The surface this antibody Fv covers is made mostly of loops, with a few helix and strand residues, and mixes nonpolar side chains with polar and charged ones. It belongs to a CoA-binding domain-containing protein from Veillonella. Every structure and binding outcome here comes from prediction, and none has been measured.

Target sequence: MTPKEALTKKVWAVLGATGRKEKFGYKIYACLRDHGYTVYPVNPNVNEIDGATCYASLHDLPEVPEVVDFVVPEAVGLQALDDCKALGISVVWLQPGADKPAVVAKGKELGLEVIQDCVLVQI

Starting design: VH: QVQLVQSGAEVKKPGSSVKVSCKASGYNFNRGAISWVRQAPGQGLEYLGIIIISADLTNYNEKFKGRVTITADKSTSTAYMELSSLRSEDTAVYYCARAHLSGFSDAGSMDVWGQGTMVTVSS VL: DVVMTQSPLSLPVTLGQPASISCRSSQSVVDELGIIHLYWFQQRPGQSPRRLIYEASKRDSGVPDRFSGSGSGTDFTLKISRVEAEDVGVYYCMQSDEDPITFGQGTKLEIK

Modelled complex:
């Protein structure tokens, strides 16, 4: 699946979203939101971002996202891939820095569609 | 083998500008980030800012707001830092360092450093 | 800005003896995911800084196991179990949880 094909999907989650506006996780979340996507921010230690509910895990989302955007360190990303598989989420978008070789390899081993790109560039 | 190779020493007059280059090799520069740090003679380390290469996205230390510009050329795998309106207190060794994006800190890795570029500002 | 305070600033050590360097931050450097954004760097005389420790306690590849980091919240320690001649230099802690990134003042380790 190409980055442009993934951007046709309407329902997204941003794993590693934050309310700190200088952080990459905020910029990705805000970019998708401001371009009309349904975007669920996911961060276990954040309750809301810009007035929107922030969810503790992918399991807590009100619907299954079509794409999960990864803005997290390797260890968190490796665990989240197992969650994506268990929840039937087949498309994972690894932002720059979240796409360590082990994360990419595990996503492919699990049979997920792995995208290594930046939403800020492709949108 | 990951390397960052910086441009040579420079002597500048107050009020002028300096542009330091940092050429990367041995890894995927376009998927990475470069941070800039300086060290005045006999002093500690001071962060200037970062560029996320793929997004052409910069974040600067507010202390240098309006004086620092960080850029990159993907085709030559080279990052640049330009500091304008130079003062004598800008005399320092300027380092580039590879950075990795993590979900909540975009500049936190600095696992590979350039050799440093001495910039001397004298009247 | 987050202030990073190192102690001691000068650390003379007998060869083969342990060394301990403290770093205290003015606020927690743990992010919302529980990741500790605390790093240790070594700068040998005339050289660029070299990363030793990331996430407070994780050793980089090629760093000898005599180096260890510990701590949480605001109080962090770098330990060298047996100081060798090659360990001479200045050691810096760094936080990257809050912008701007800030460093401690440095601790100069010398063999006495």
């Amino acid at each position: 699946m190409t980055p442009k094909e993934a951007l046709t999907k309407k329902v997204w989650a941003v794993l590693g979203a934050t309310g700190r506006k200088e952080k990459f996780g905020y910029k990705i979340y805000a970019c998708l939101r401001d371009h009309g996507y349904t975007v669920y921010p996911v961060n276990p230690n954040v309750n809301e971002i810009d007035g929107a509910t922030c969810y503790a895990s992918l399991h807590d989302l009100p619907e299954v996202p079509e794409v999960v955007d990864f803005v997290v360190p390797e260890a968190v990303g490796l665990q989240a891939l197992d969650d994506c598989k268990a929840l039937g989420i087949s498309v994972v978008w690894l932002q720059p820095g979240a796409d360590k070789p082990a994360v990419v390899a595990k996503g492919k081993e699990l049979g997920l569609e792995v995208i290594q790109d930046c939403v800020l560039v492709q949108i | 083998q990951v390397q960052l190779v910086q441009s040579g020493a420079e002597v500048k007059k107050p009020g002028s500008s300096v542009k330091v280059s940092c050429k990367a090799s041995g890894y995927n520069f376009n998927r990475g980030a470069i941070s800039w740090v300086r060290q005045a003679p006999g002093q500690g380390l001071e962060y200037l800012g970062i560029i996320i290469i793929s997004a052409d996205l910069t974040n600067y230390n507010e202390k240098f707001k309006g004086r620092v510009t960080i850029t990159a050329d993907k085709s030559t795998s080279t990052a640049y830092m330009e500091l304008s309106s130079l003062r004598s207190e800008d005399t320092a060794v300027y380092y580039c360092a590879r950075a990795h994006l993590s979900g909540f800190s975009d500049a936190g890795s600095m696992d590979v450093w350039g050799q440093g570029t001495m910039v001397t500002v004298s009247s | 800005d987050v202030v990073m305070t190192q102690s001691p600033l000068s650390l003379p050590v007998t060869l083969g003896q342990p060394a301990s360097i403290s770093c205290r931050s003015s606020q927690s450097v743990v992010d919302e995911l529980g990741i500790i954004h605390l790093y240790w760097f070594q700068q040998r005389p005339g050289q660029s800084p070299r990363r030793l420790i990331y996430e407070a306690s994780k050793r980089d590849s090629g760093v000898p196991d005599r180096f260890s980091g510990s701590g949480s919240g605001t109080d962090f320690t770098l330990k060298i179990s047996r100081v060798e001649a090659e360990d001479v230099g200045v050691y810096y802690c760094m936080q990257s949880d809050e912008d701007p990134i800030t460093f401690g003042q440095g601790t100069k380790l010398e063999i006495k």

Binder residues carry H: for the heavy chain or L: for the light chain, and target residues have no prefix. Numbering runs sequentially along each chain.

Step 1. What does H:S54F do in CDR-H2?

Result: Predicted binding is improved. The serine only grazes P96, C118 and V121, whereas the phenylalanine rests against F24, P96 and C118, a nonpolar patch that likely suits a large ring. The pose also shifts: H:F104 gains contact with F24, V71 and P96, while H:R31 loses its packing against Q116 and its hydrogen bonds to the L94 and Q116 backbone. This variant becomes the running best.

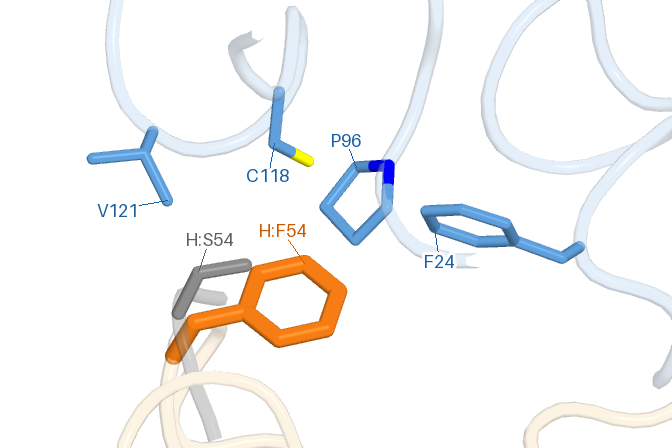
H:S54F beside F24, P96, C118 and V121, with the old side chain gray, the new one orange and target residues blue. Only one of the repeated predictions is pictured each time, with dashes for its possible hydrogen bonds; some don't hold up in repeat predictions, and the text doesn't count them.

Step 2. How does L:H37S fare in CDR-L1?

Result: Predicted binding is essentially unchanged, and the histidine stays. Neither side chain keeps a steady hold on the target. Elsewhere, H:F104 loses its packing against F24, V71 and P96, at no evident cost.

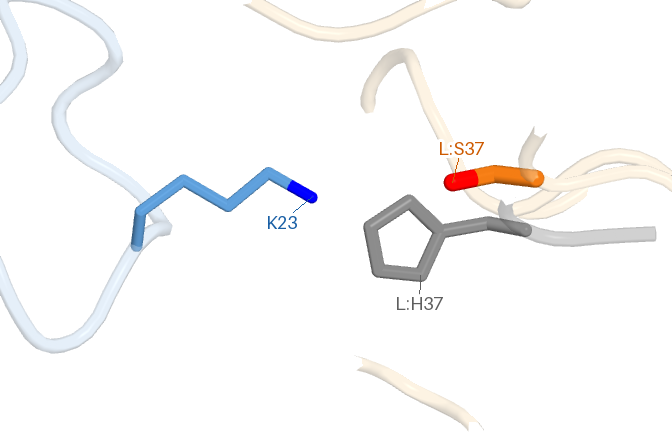
L:H37S, shown with target residue K23.

Step 3. What happens when CDR-H3 takes H:S102L and H:F104I together?

Result: The pair matches the running best in silico and is not kept. The phenylalanine touches F24, V71, Q95, P96 and G97, while the isoleucine lies against P73. The new leucine picks up F24 and P96, where serine has no lasting contact, and H:L57 meets K27. Gains and losses may simply cancel.

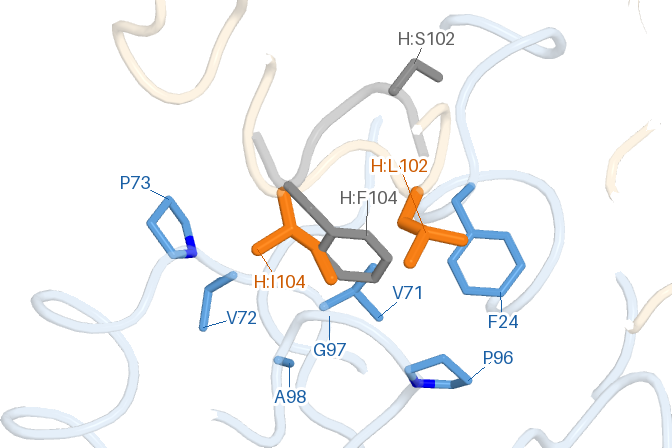
H:S102L and H:F104I with target residues including F24, V71, P73 and P96.

Step 4. Does shortening a CDR-L1 acid with L:E32D matter?

Result: The substitution is computed to be favorable and is carried forward. Aspartate preserves the hydrogen bond to T18, the backbone hydrogen bond to N45 and the contact with V46, but gives up glutamate's packing and salt bridge with R20. The shorter acid may fit these loops with less strain, though the contacts alone do not explain the gain.

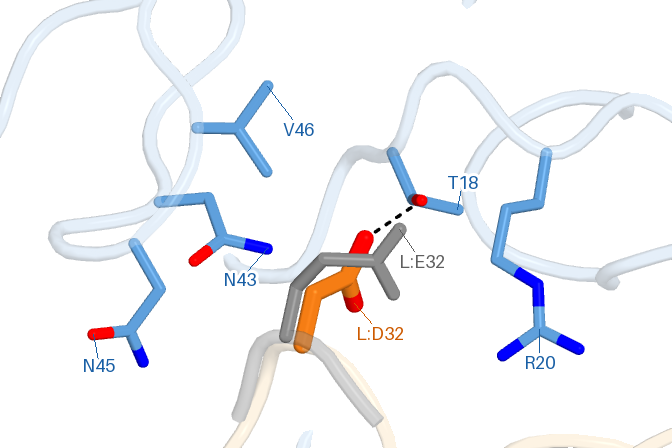
L:E32D with T18, R20, N43, N45 and V46.

Step 5. What comes of H:I52F in CDR-H2?

Result: This variant outperforms the running best in silico and replaces it. Isoleucine has no consistent partner on the target, but phenylalanine reaches F24, and H:L57 now leans on that helix residue too. Together with H:F54, they plausibly shield more of its aromatic ring from water.

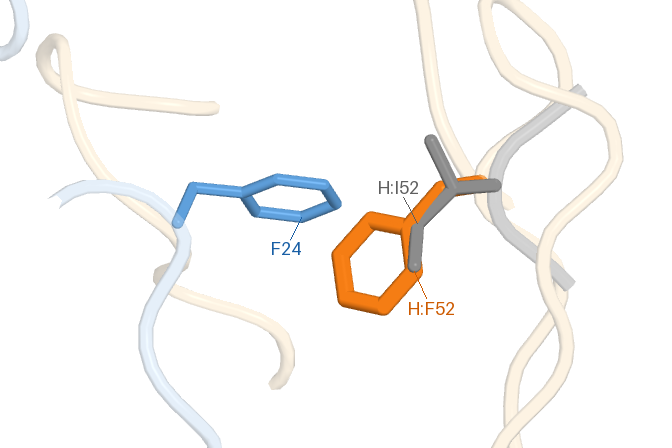
H:I52F and target residue F24.

Step 6. What if CDR-H1 receives H:R31Y?

Result: The substitution is computed to be about neutral, so arginine remains. A salt bridge with D99 is traded for ring packing against P96, and the two interactions appear to be of similar worth.

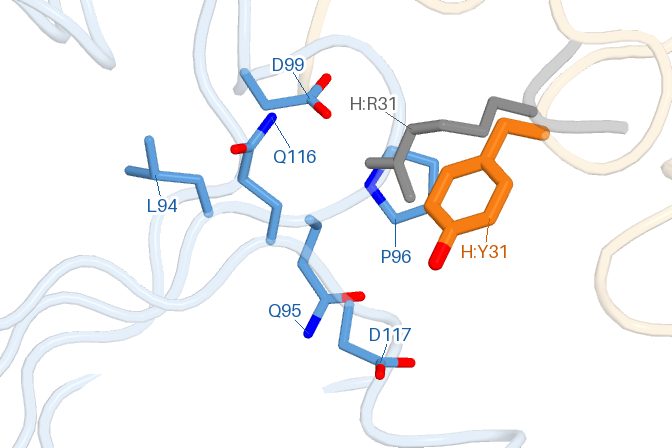
H:R31Y with target residues including P96, D99, Q116 and D117.

Step 7. How does the design respond to H:F54Y combined with L:D32I?

Result: Predicted binding is sharply reduced, and both substitutions are dropped. The complex cannot be modelled reliably, so the new contacts are unknown. Tyrosine adds a hydroxyl to a ring that sits against F24, P96 and C118, while isoleucine puts a side chain that cannot hydrogen-bond next to T18 and N45. Either or both could be responsible.

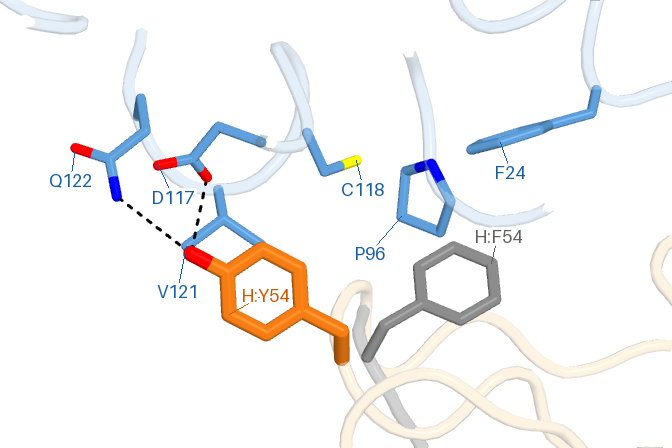
H:F54Y with target residues including F24, P96, C118 and V121.

Step 8. What about L:D32S on its own?

Result: It is expected to hurt, and aspartate is retained. Serine holds on to the backbone hydrogen bond with N45 and forms a hydrogen bond to N43, but loses T18 and V46. Both acids tried here reach those residues, which suggests that serine is too small to stand in for them.

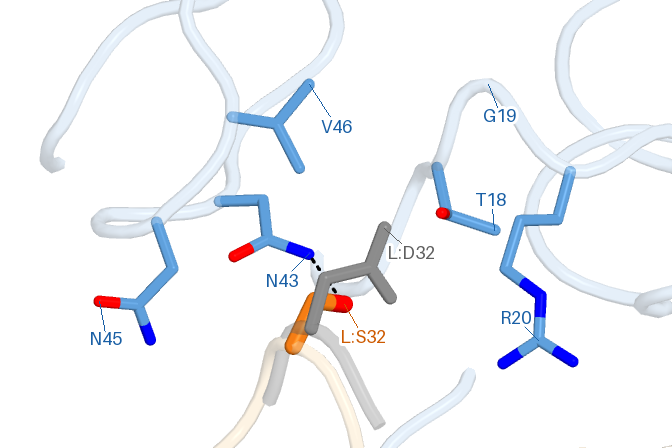
L:D32S with target residues including T18, N43, N45 and V46.

Step 9. Where do H:F104Y and L:L33S together leave the design?

Result: It underperforms the running best in silico, so neither substitution is kept. The CDR-H3 ring moves from V71 to G16, V72 and P73, and H:L101 gains contact with P96. In CDR-L1, leucine's packing against G16 gives way to a serine that only brushes N45. Losing that nonpolar contact or accommodating the tyrosine hydroxyl could be costly, but this step cannot separate the two.

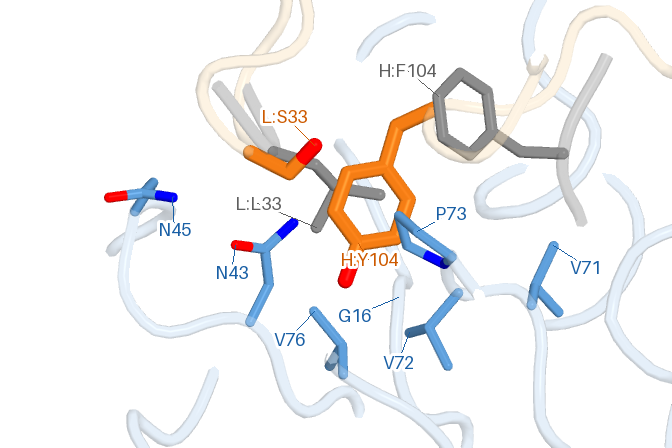
H:F104Y and L:L33S with G16, N45, V71, V72 and P73, the old binder overlaid on the new pose.

Step 10. Does H:S105Y in CDR-H3 make a difference?

Result: Predicted binding is about the same, and serine stays. Tyrosine turns a glancing contact with K23 into packing against K23 and F24, and H:L101 again meets P96. The contacts do not show why this added packing brings no benefit.

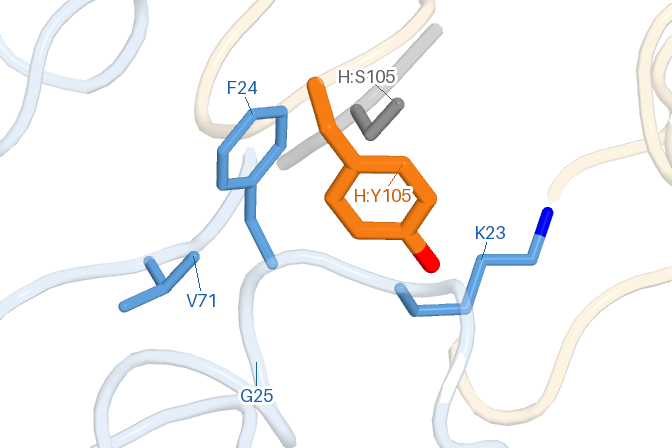
H:S105Y with K23, F24, G25 and V71.

Step 11. What follows from pairing H:F104S with L:D99Y?

Result: Predicted binding is improved, and both substitutions enter the running best. In place of ring packing against V71, H:S104 makes a backbone-to-backbone hydrogen bond with it, perhaps because a small side chain lets the loop approach. In CDR-L3, the aspartate has no stable contact, whereas tyrosine lies against E22 and removes a negative charge from near that acid. Neither substitution can be credited alone.

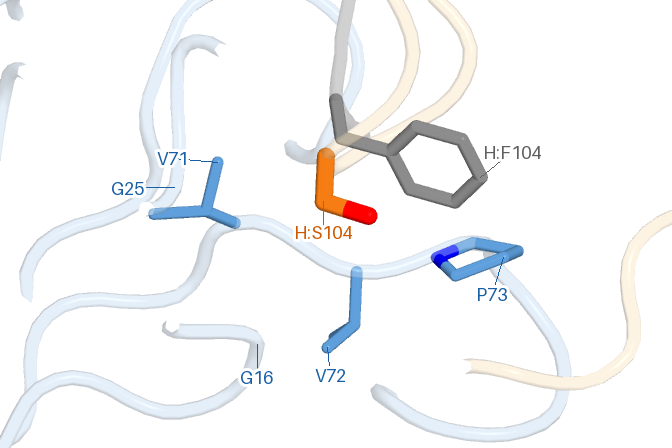
H:F104S with G16, G25, V71, V72 and P73.

Step 12. What do two new acids, H:S102D and H:S104D, do in CDR-H3?

Result: Together they are expected neither to help nor to hurt, and both serines remain. H:D102 sits more fully against P73 than serine does and forms a salt bridge with K100. H:D104 exchanges the backbone bond with V71 for packing against K23, F24 and V71 and hydrogen bonds to the F24 and G25 backbone. The cost of stripping water from two charges may offset these gains.

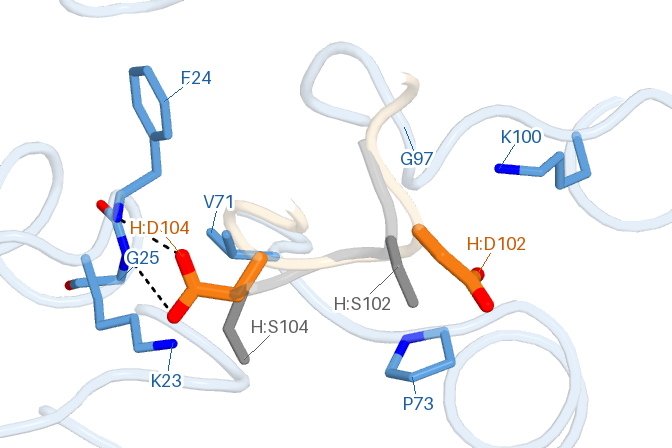
H:S102D and H:S104D with target residues including F24, G25, V71, P73 and K100.

Step 13. And H:S102I by itself?

Result: Predicted binding is effectively unchanged, so the substitution is left out. Isoleucine firms up serine's faint contact with P73, but extra nonpolar bulk here seems to count for little.

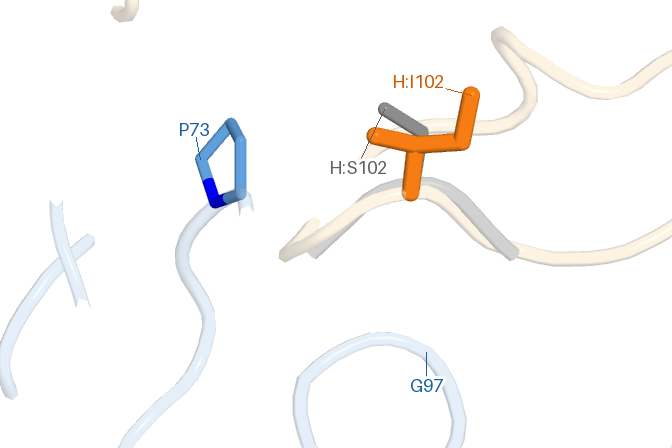
H:S102I with P73 and G97.

Step 14. How does H:R31W compare in CDR-H1?

Result: It is computed to be favorable and joins the running best. Arginine at this stage touches P96 and forms a salt bridge with D99. Tryptophan spreads across P96, D99, Q116 and D117 and hydrogen-bonds to D99. Its indole offers both a broad face and an NH donor, which may explain why it gains where tyrosine, contacting only P96 in an earlier design, does not.

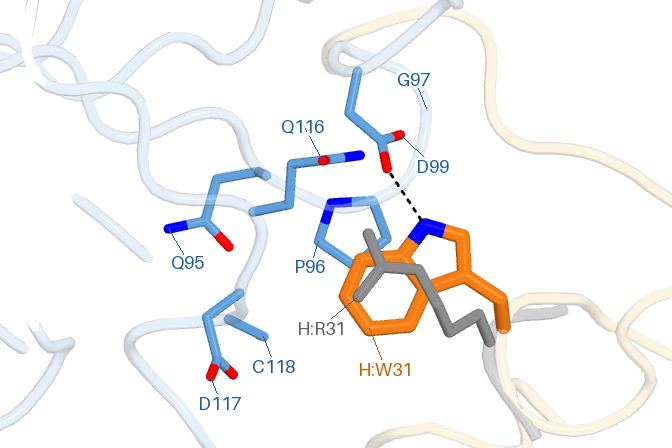
H:R31W with target residues including P96, D99, Q116 and D117.

Step 15. What is the effect of H:F54A in CDR-H2?

Result: The variant underperforms by a wide margin in silico, and phenylalanine stays. Alanine loses the packing against F24, P96 and C118 and just skims V121. H:W31 also loses its hydrogen bond and packing with D99, so the H:F54 ring probably both covers its own patch and helps hold CDR-H1 against the target.

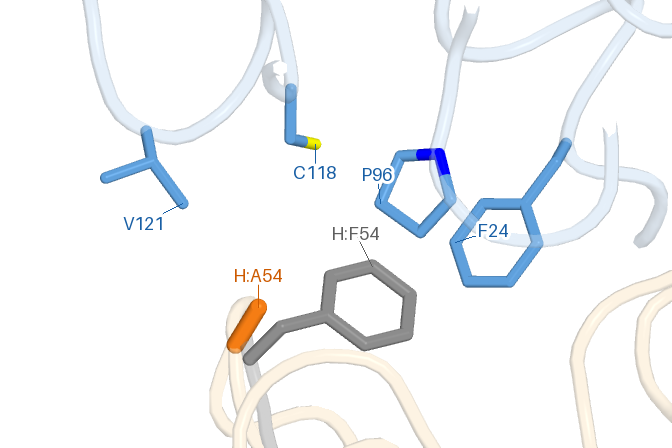
H:F54A with F24, P96, C118 and V121.

Which design is best overall?

It is the one from step 14, carrying H:R31W, H:I52F, H:S54F, H:F104S, L:E32D and L:D99Y. Its predicted binding is greatly improved over the start, and its interface is modelled with confidence.

Final design: VH: QVQLVQSGAEVKKPGSSVKVSCKASGYNFNWGAISWVRQAPGQGLEYLGIIFIFADLTNYNEKFKGRVTITADKSTSTAYMELSSLRSEDTAVYYCARAHLSGSSDAGSMDVWGQGTMVTVSS VL: DVVMTQSPLSLPVTLGQPASISCRSSQSVVDDLGIIHLYWFQQRPGQSPRRLIYEASKRDSGVPDRFSGSGSGTDFTLKISRVEAEDVGVYYCMQSDEYPITFGQGTKLEIK

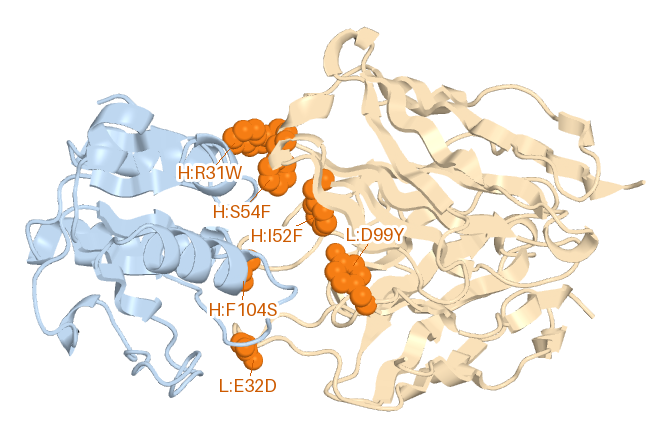
The whole final complex, with the target pale blue, the binder pale orange and side chains that differ from the start as orange spheres.

What does this target want from a binder?

The predictions favor aromatic and nonpolar cover over F24, P96 and C118. Phenylalanine at H:54 has the strongest support, with H:F52, H:L57 and H:L101 sharing the patch. Next to it, they favor tryptophan at H:31, which packs broadly while hydrogen-bonding to D99.

At the polar loops, they favor aspartate at L:32, facing T18, N45 and V46. The acids L:D97 and L:E98 pair with R20 in the final model, though neither is varied. Serine at H:104, with its backbone bonded to V71, and tyrosine at L:99, against E22, are supported only as a pair.

The predictions argue against small side chains at H:54, serine at L:32, and the combinations of H:F54Y with L:D32I and H:F104Y with L:L33S. The larger side chains tried at H:102 and H:105 add contacts without improving predicted binding.